A nanobody against a bacterial integron gene cassette protein

The starting design is a nanobody that sits against a putative integron gene cassette protein from bacteria, with CDR2 and CDR3 making most of the contact. All the structures and binding effects here come from prediction, and none from measurement.

Target sequence: MQNNDGIGLMNDTKWDELRIAMYEYPQTLMWRTKDIENGYISEWDAEWYYHFRPSLNSYKTIEWVEILIDDEQTKQEIIKILKKIHVPGEVEETIIRVYGYAKDKYVDYI

Starting nanobody: QVQLVESGGGLVQAGGSLRLSCAASGFTDRILSMHWYRQAPGKEREWVAAISWSLGLTHYADSVKGRFTISRDNAKNTVYLQMNSLKPEDTAVYYCNVRTLSPGRDFYEYWGQGTQVTVSA

Modelled complex:
Amino acid sequence: MQNNDGIGLMNDTKWDELRIAMYEYPQTLMWRTKDIENGYISEWDAEWYYHFRPSLNSYKTIEWVEILIDDEQTKQEIIKILKKIHVPGEVEETIIRVYGYAKDKYVDYI
Amino acid sequence: QVQLVESGGGLVQAGGSLRLSCAASGFTDRILSMHWYRQAPGKEREWVAAISWSLGLTHYADSVKGRFTISRDNAKNTVYLQMNSLKPEDTAVYYCNVRTLSPGRDFYEYWGQGTQVTVSA
């Protein structure tokens, strides 16, 4: 695997599993991404199908995605889902962040 | 052709029970989740319950928790809504909603025709 700006932590299969799981979840969750190439952070978005959908190189530019979590029950259910997928990330008070790349730091699995 | 067929609606006295079914047929897509919605006269449609196929989760609206149970038949792409301790305010047309994933990774949403539930005082 070639790393342009860090160590790649995700593959297309895991990104697809995450996208499908977020769409399947009965409550619509907001997300935003950071672009690994230019550092741009997107606005919060609710559209998992049309906007988080992969296009040519779409997943490859994701340094991280943040998922906005607004209550404890939802947080615990999403943590269980992400543990099943086995994704690298961090759980914070109001967000869960999943990393596509490790840049200058260690990133553990959720 | 893709079809959703709801059944099991009817007239019941308050405190009674009904079991709704939603049979999904003709799908070539992977079913992700199935939902029940309801719409009472003069009101907006409201979500009632959902079951996910792969996540192992069931969710309920607060107004039905403890009284309604969603379940599925793993072999038949069929979902059930067991409605106990029915109240007149549960009177509505109940709709089945199915969300799918195509082989091409597209998501689709399908609605049934609805089944009437009437709960008399």

Numbering runs sequentially along each chain, without an antibody scheme. CDR2 gathers around the target's helical Glu24, hydrogen bonding to it through the backbone of residues 53 to 55, and extends over the target's Tyr25, Pro26, Glu77 and Ile81. CDR3 covers the target's Arg19, Ile20, Tyr23 and Tyr49 and forms a salt bridge with its Asp16. Leu32 of CDR1 rests on the target's Tyr23 and Glu24. Every substitution is made in the nanobody, on the working design, meaning the best one so far.

We begin in CDR3 with Gly104Ser + Phe107Gly. Gly104 has no steady contact, while Phe107 lies against the target's Arg19, Ile20, Tyr23 and Tyr49. This variant is predicted to engage the target far less strongly than the starting design. No reliable pose emerges. Glycine at 107 may remove too much packing and loosen the loop, though the two substitutions cannot be separated.

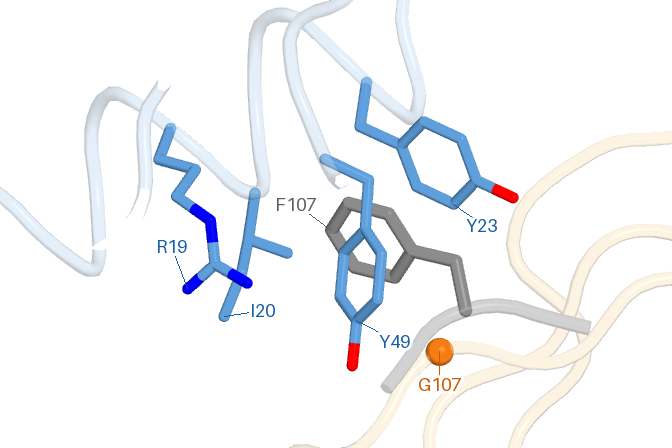
Phe107Gly beside the target's Arg19, Ile20, Tyr23 and Tyr49, with the old side chain in gray, the new in orange and target residues in blue. Here and below, any dashes link polar atoms that lie close in one sampled model; some don't hold up in repeat predictions, and the text doesn't count them.

Ser33Ala + Phe107Ala trims the same phenylalanine, along with a CDR1 serine that only grazes the target's Glu24. The prediction is that binding goes up, and this becomes the working design. Ala33 remains peripheral. Ala107 gives up the target's Arg19 and Ile20, keeps Tyr23 and Tyr49, and gains both packing and a backbone hydrogen bond with Tyr50. The binder's Leu55 now reaches the target's Tyr25, and Leu101 its Tyr49, although the binder's Arg105 comes near the like-charged Arg19. A methyl group plausibly lets CDR3 settle closer to the tyrosines while restraining the backbone more than glycine does, but Ser33Ala may share the credit.

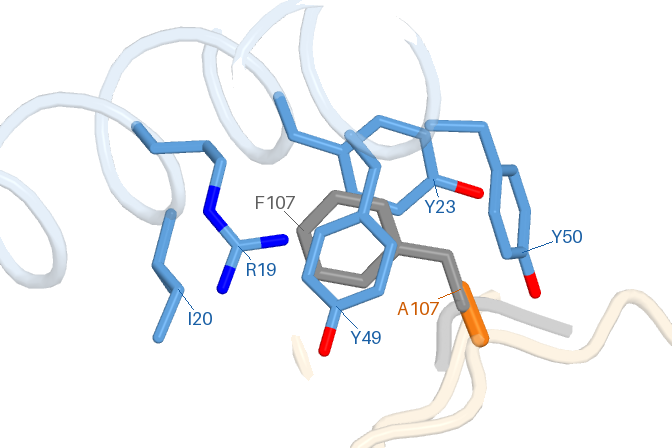
Phe107Ala with the target's Arg19, Ile20, Tyr23, Tyr49 and Tyr50.

Next comes Ser54Gln + Gly104Ser + Asp106Phe. Ser54 makes a backbone hydrogen bond to the target's Glu24, Gly104 stays out of contact, and Asp106 brushes the target's Tyr49 and Tyr50. There is reason to expect much weaker binding. With both main loops altered and no dependable complex to inspect, the cause is unclear.

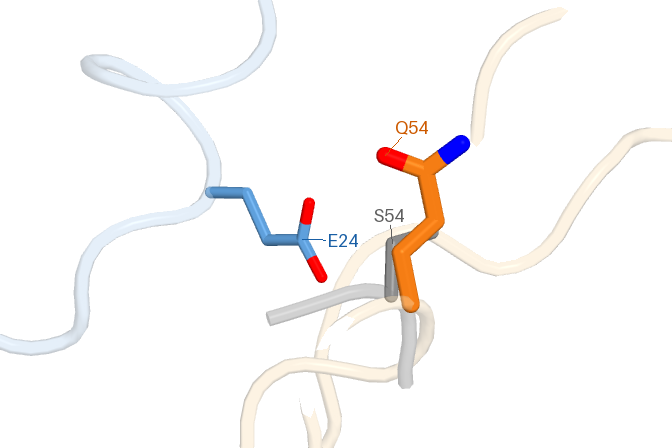
Ser54Gln beside the target's Glu24.

Ser52Ala + Ser54Gln stays within CDR2, where Ser52 packs against the target's Glu24 and Ser54 bonds to it through the backbone. In the model, this variant holds the target far less strongly than the working design, and its placement is uncertain. Losing both hydroxyls may unsettle this version of the turn.

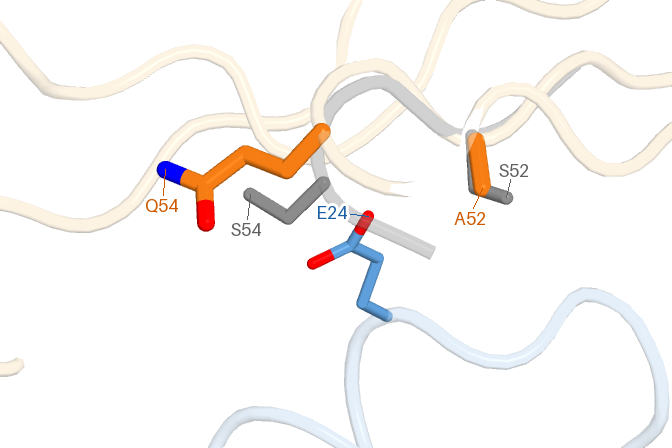
Ser52Ala and Ser54Gln near the target's Glu24, overlaid on the earlier design's pose.

Ser52Ala + Asp106Phe pairs the serine resting on the target's Glu24 with the aspartate at the edge of its Tyr49 and Tyr50. The computed result is that binding is sharply down, without a credible pose. Phenylalanine might seem a natural partner for tyrosines, but its bulk could disturb the loop beside Ala107.

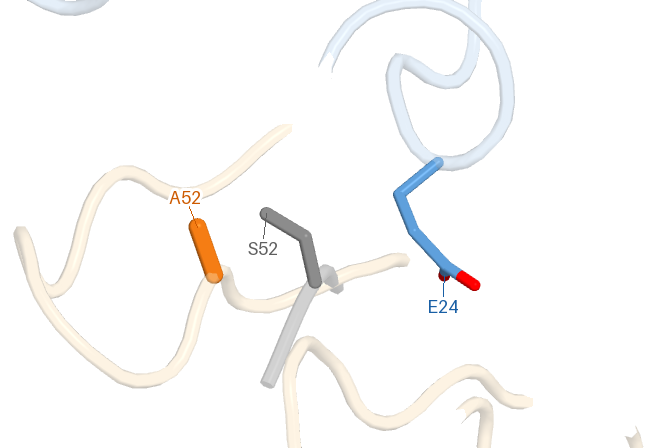
Ser52Ala next to the target's Glu24.

Ser52Ala + Ser54Gln + Asp106Phe replaces both serines at the target's Glu24 and the aspartate near its tyrosines. We can expect this to make binding far weaker. The complex is again poorly defined, so combining the three offers no sign of compensation.

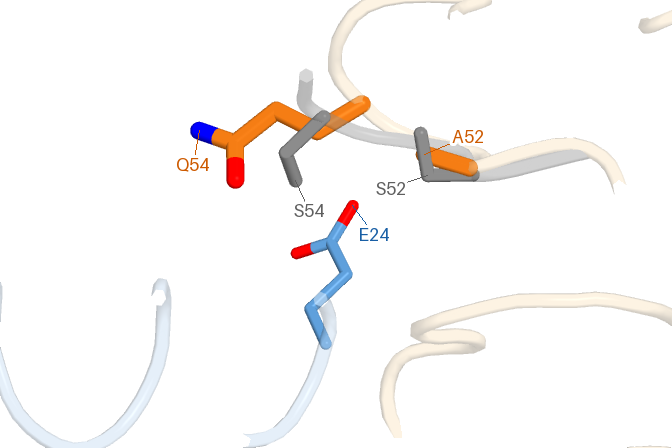
Ser52Ala and Ser54Gln, superimposed on the earlier pose, with the target's Glu24.

Ser54Gln + Asp106Phe leaves Ser52 in place, changing the serine bonded to the target's Glu24 and the lightly contacting aspartate. The variant is predicted to engage much less strongly than the working design, with no settled position. Every variant containing Phe106 has fared badly, but so has Ser52Ala + Ser54Gln without it, so it cannot explain all these losses.

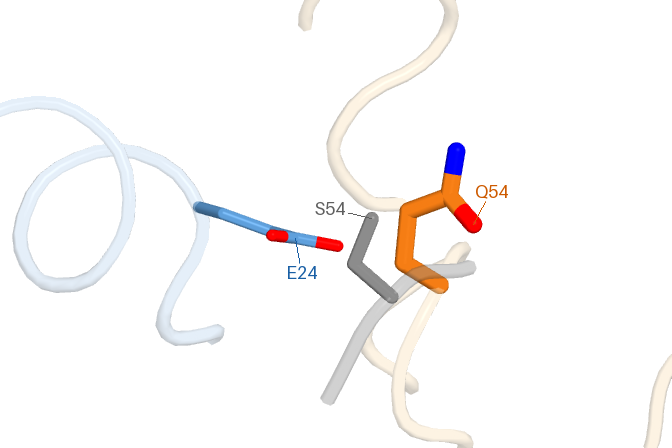
Ser54Gln and the target's Glu24.

Ser52Ala + Trp53Ile + Thr58Ile changes three CDR2 positions. Ser52 lies against the target's Glu24, Trp53 bonds to that residue through its backbone, and Thr58 makes no lasting contact. Here predicted binding is up by a wide margin, and all three are carried forward. Ala52 packs on the target's Pro26 as well as Glu24, Ile53 preserves the backbone bond, and Ile58 stays off the interface. The binder's His59 loses a hydrogen bond to the target's Tyr25.

A small nonpolar side chain suits a proline ring, yet Ala52 also appeared in variants that did poorly. I infer that its value depends on its neighbors, perhaps because the branched isoleucines favor a suitable loop shape. The contacts alone do not account for so large a gain.

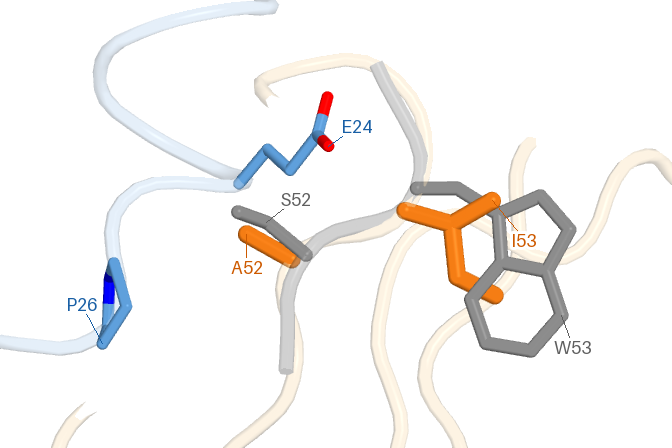
Ser52Ala and Trp53Ile with the target's Glu24 and Pro26.

In His35Leu + Leu57Arg + His59Val, His35 only skims the target's Pro26 and Leu57 lies on its Tyr25 and Glu77. His59 packs on the target's Tyr25 and Pro26 and hydrogen bonds to its Gln27 and Glu77. The expectation is much weaker binding, and no convincing pose is found. Valine cannot make histidine's side-chain hydrogen bonds, and any attraction between arginine and Glu77 apparently fails to offset the combined changes.

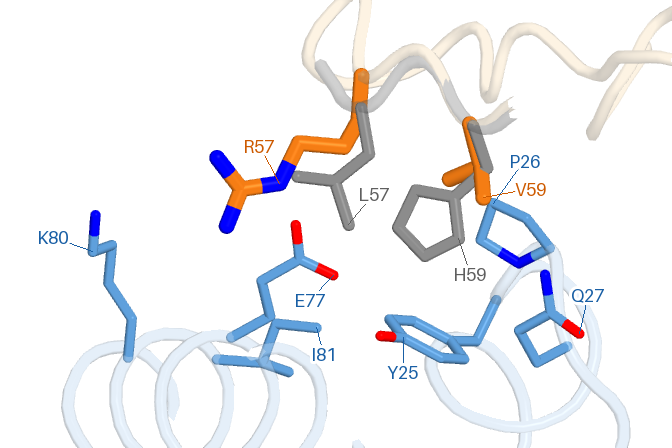
Leu57Arg and His59Val placed on the earlier pose, among the target's Tyr25, Pro26, Gln27, Glu77, Lys80 and Ile81.

Now take Ser54Gln + Gly104Ser + Arg105Ser. Ser54 bonds to the target's Glu24 by backbone and side chain, and Gly104 has no steady partner. Arg105 forms a salt bridge with the target's Asp16, sits near its Arg19 and makes a backbone hydrogen bond to its Tyr49. This variant is modelled as engaging more strongly than the working design, and it takes over.

Gln54 keeps the backbone bond and trades the hydroxyl's bond for packing on Glu24. Ser104 remains out of contact, Ser105 retains the bond to Tyr49, and the binder's His59 gains packing on the target's Gln27. Relief from repulsion by Arg19 may outweigh the lost salt bridge, although nothing isolates that effect. Gln54 and Ser104 both featured in earlier losses, so their effects seem to depend on the surrounding sequence.

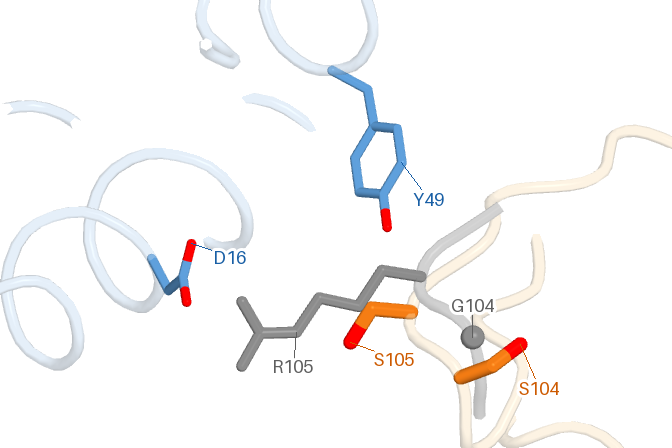
Gly104Ser and Arg105Ser with the target's Asp16 and Tyr49.

Ile53Thr + Leu57Asn + Leu101Phe alters the isoleucine whose backbone bonds to the target's Glu24, the leucine on its Tyr25 and Glu77, and the leucine on its Ile20 and Tyr49. The forecast has binding steeply down, with no trustworthy pose. Asparagine, like arginine before it, puts a polar group where leucine covered a tyrosine ring, while phenylalanine may crowd CDR3.

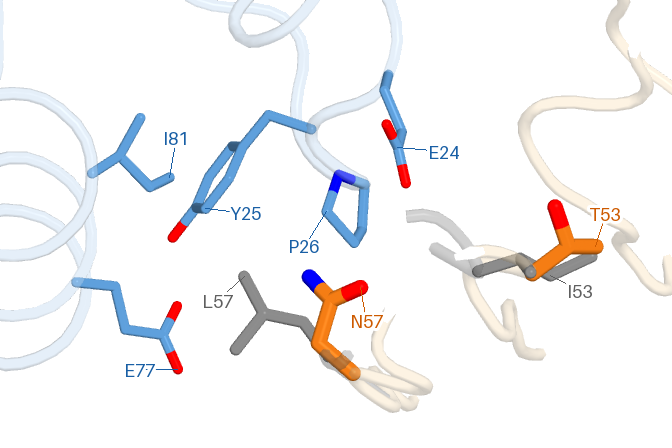
Ile53Thr and Leu57Asn overlaid on the earlier pose, near the target's Glu24, Tyr25, Pro26, Glu77 and Ile81.

For Arg30Asn + Ala52Tyr + Leu55Ile, Arg30 hardly meets the target's Ile20, and Ala52 fits against its Glu24 and Pro26. Leu55 bonds to the target's Glu24 through the backbone and packs on Glu24, Tyr25 and Ile81. These substitutions are expected to weaken binding greatly, and the pose becomes uncertain. Tyrosine is probably too large for the space at 52, and isoleucine's branching next to the backbone could distort the turn.

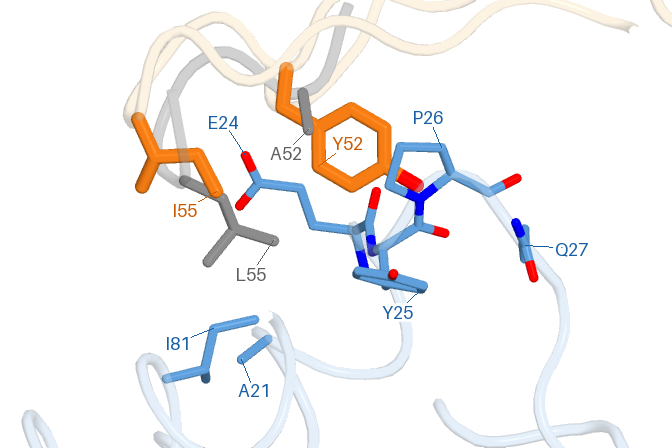
Ala52Tyr and Leu55Ile set on the earlier pose, with the target's Ala21, Glu24, Tyr25, Pro26, Gln27 and Ile81.

Ala50Pro + Ala52Gly + Asp106Asn replaces both alanines that touch the target's Pro26, plus the aspartate glancing off its Tyr49. The variant is computed to engage far less strongly than the working design and finds no clear placement. Proline could disrupt the strand leading into CDR2, and glycine removes the methyl group that met Pro26. The separate effect of Asn106 is unknown.

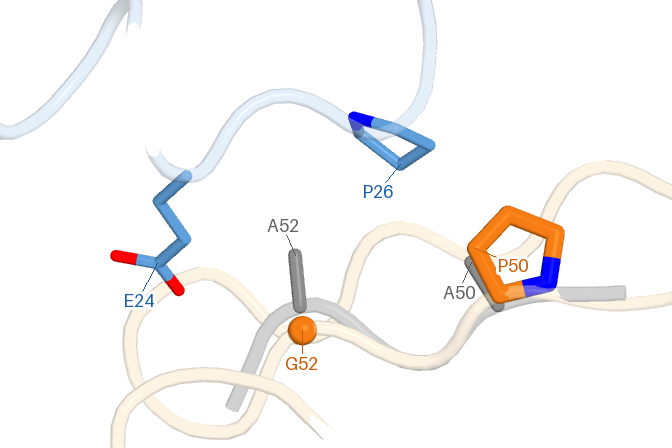
Ala50Pro and Ala52Gly superimposed on the earlier pose, beside the target's Glu24 and Pro26.

In Leu32Tyr + Arg99Gln + Ser105Gly, Leu32 rests on the target's Ile20 and Tyr23, Arg99 also packs on Tyr23, and Ser105 makes the backbone bond to the target's Tyr49. Predicted binding is far down, with no well-defined complex. A larger residue at 32 and a shorter one at 99 may spoil the fit around Tyr23, and glycine may slacken CDR3.

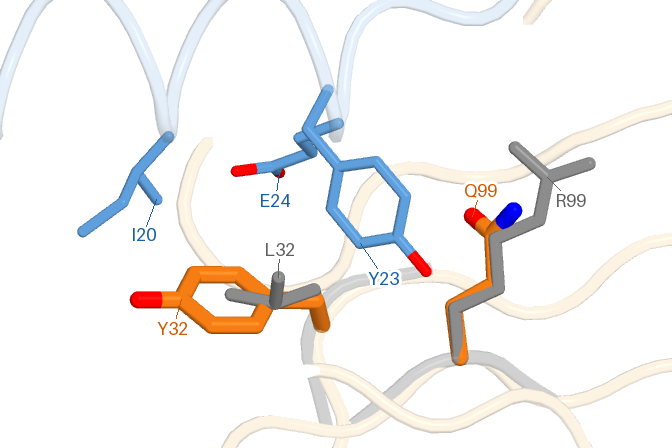
Leu32Tyr and Arg99Gln laid over the earlier pose, with the target's Ile20, Tyr23 and Glu24.

Leu32Arg + Arg99Lys changes the same two neighbors of the target's Tyr23, the leucine also touching its Ile20. There are grounds to expect much weaker binding, and no reliable pose results. Arginine brings charge onto a nonpolar patch, while lysine lacks the flat guanidinium group that can lie against a ring. Either could be responsible.

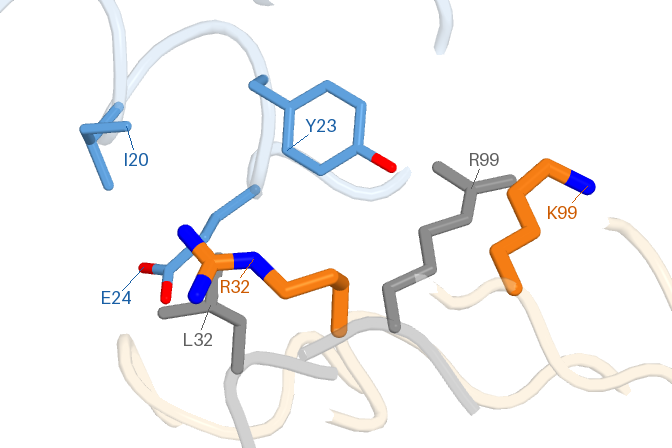
Leu32Arg and Arg99Lys near the target's Ile20, Tyr23 and Glu24.

Ala52Asn + Leu57Lys + Ala107Phe acts across the interface. Ala52 touches the target's Glu24 and Pro26, Leu57 its Tyr25 and Glu77, and Ala107 its Tyr23 and Tyr49, with a backbone bond to Tyr50. This variant is predicted to bind far less strongly than the working design, and its position is unresolved. The starting design accommodated Phe107, so the polar replacements in CDR2 are at least as suspect.

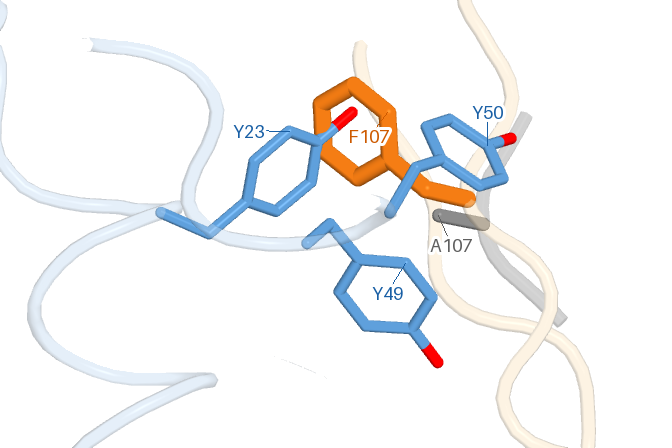
Ala107Phe placed on the earlier pose, among the target's Tyr23, Tyr49 and Tyr50.

Ile53Trp + Gln54Gly + Ala107Leu changes two residues with backbone bonds to the target's Glu24, and the alanine nestled among its Tyr23, Tyr49 and Tyr50. The model has binding heavily down, without a dependable pose. Trp53 was tolerated earlier, but glycine may loosen the turn, and leucine may hold CDR3 away from Tyr50.

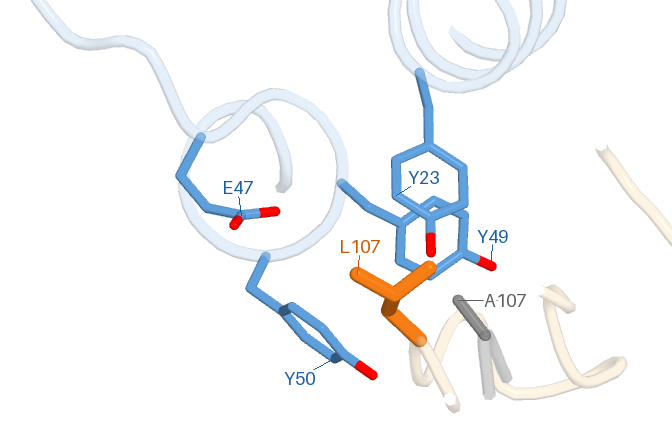
Ala107Leu overlaid on the earlier pose, with the target's Tyr23, Glu47, Tyr49 and Tyr50.

The best design overall carries Ser33Ala + Ser52Ala + Trp53Ile + Ser54Gln + Thr58Ile + Gly104Ser + Arg105Ser + Phe107Ala. Its interface is modelled with confidence, and its predicted binding is far better than at the start.

Final nanobody: QVQLVESGGGLVQAGGSLRLSCAASGFTDRILAMHWYRQAPGKEREWVAAIAIQLGLIHYADSVKGRFTISRDNAKNTVYLQMNSLKPEDTAVYYCNVRTLSPSSDAYEYWGQGTQVTVSA

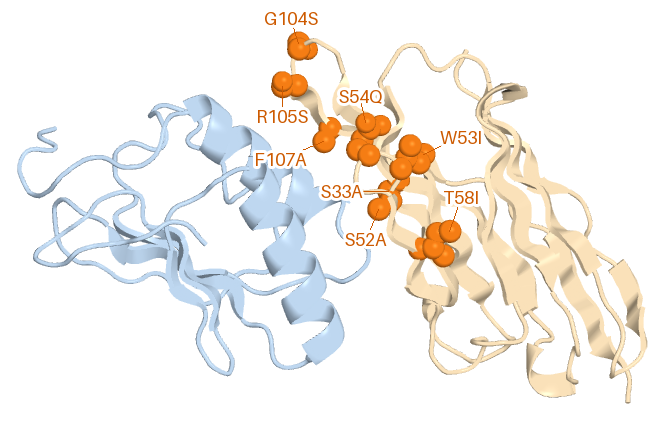
The whole final complex, with the target in pale blue, the binder in pale orange and side chains that differ from the start as orange spheres.

For this target, the predictions favor a CDR2 turn that presents the backbone of binder residues 53 to 55 to the target's Glu24, with Ile53 and Gln54 serving well in the final setting. They favor alanines at 50 and 52 against the target's Pro26, leucines at 55 and 57 over its Tyr25, and His59 bonded to its Glu77. Across the site, Leu32, Arg99 and Leu101 cover the target's Ile20, Tyr23 and Tyr49, while small side chains at 105 and 107 accompany backbone bonds to its Tyr49 and Tyr50. The salt bridge to the target's Asp16 appears dispensable.

The predictions discourage bulk at binder positions 52, 106 and 107, polar or charged replacements for Leu32 and Leu57, and new glycines in the contacting loops. Since the substitutions always came in groups, these preferences are inferences, and a residue that does poorly in one combination may still suit another.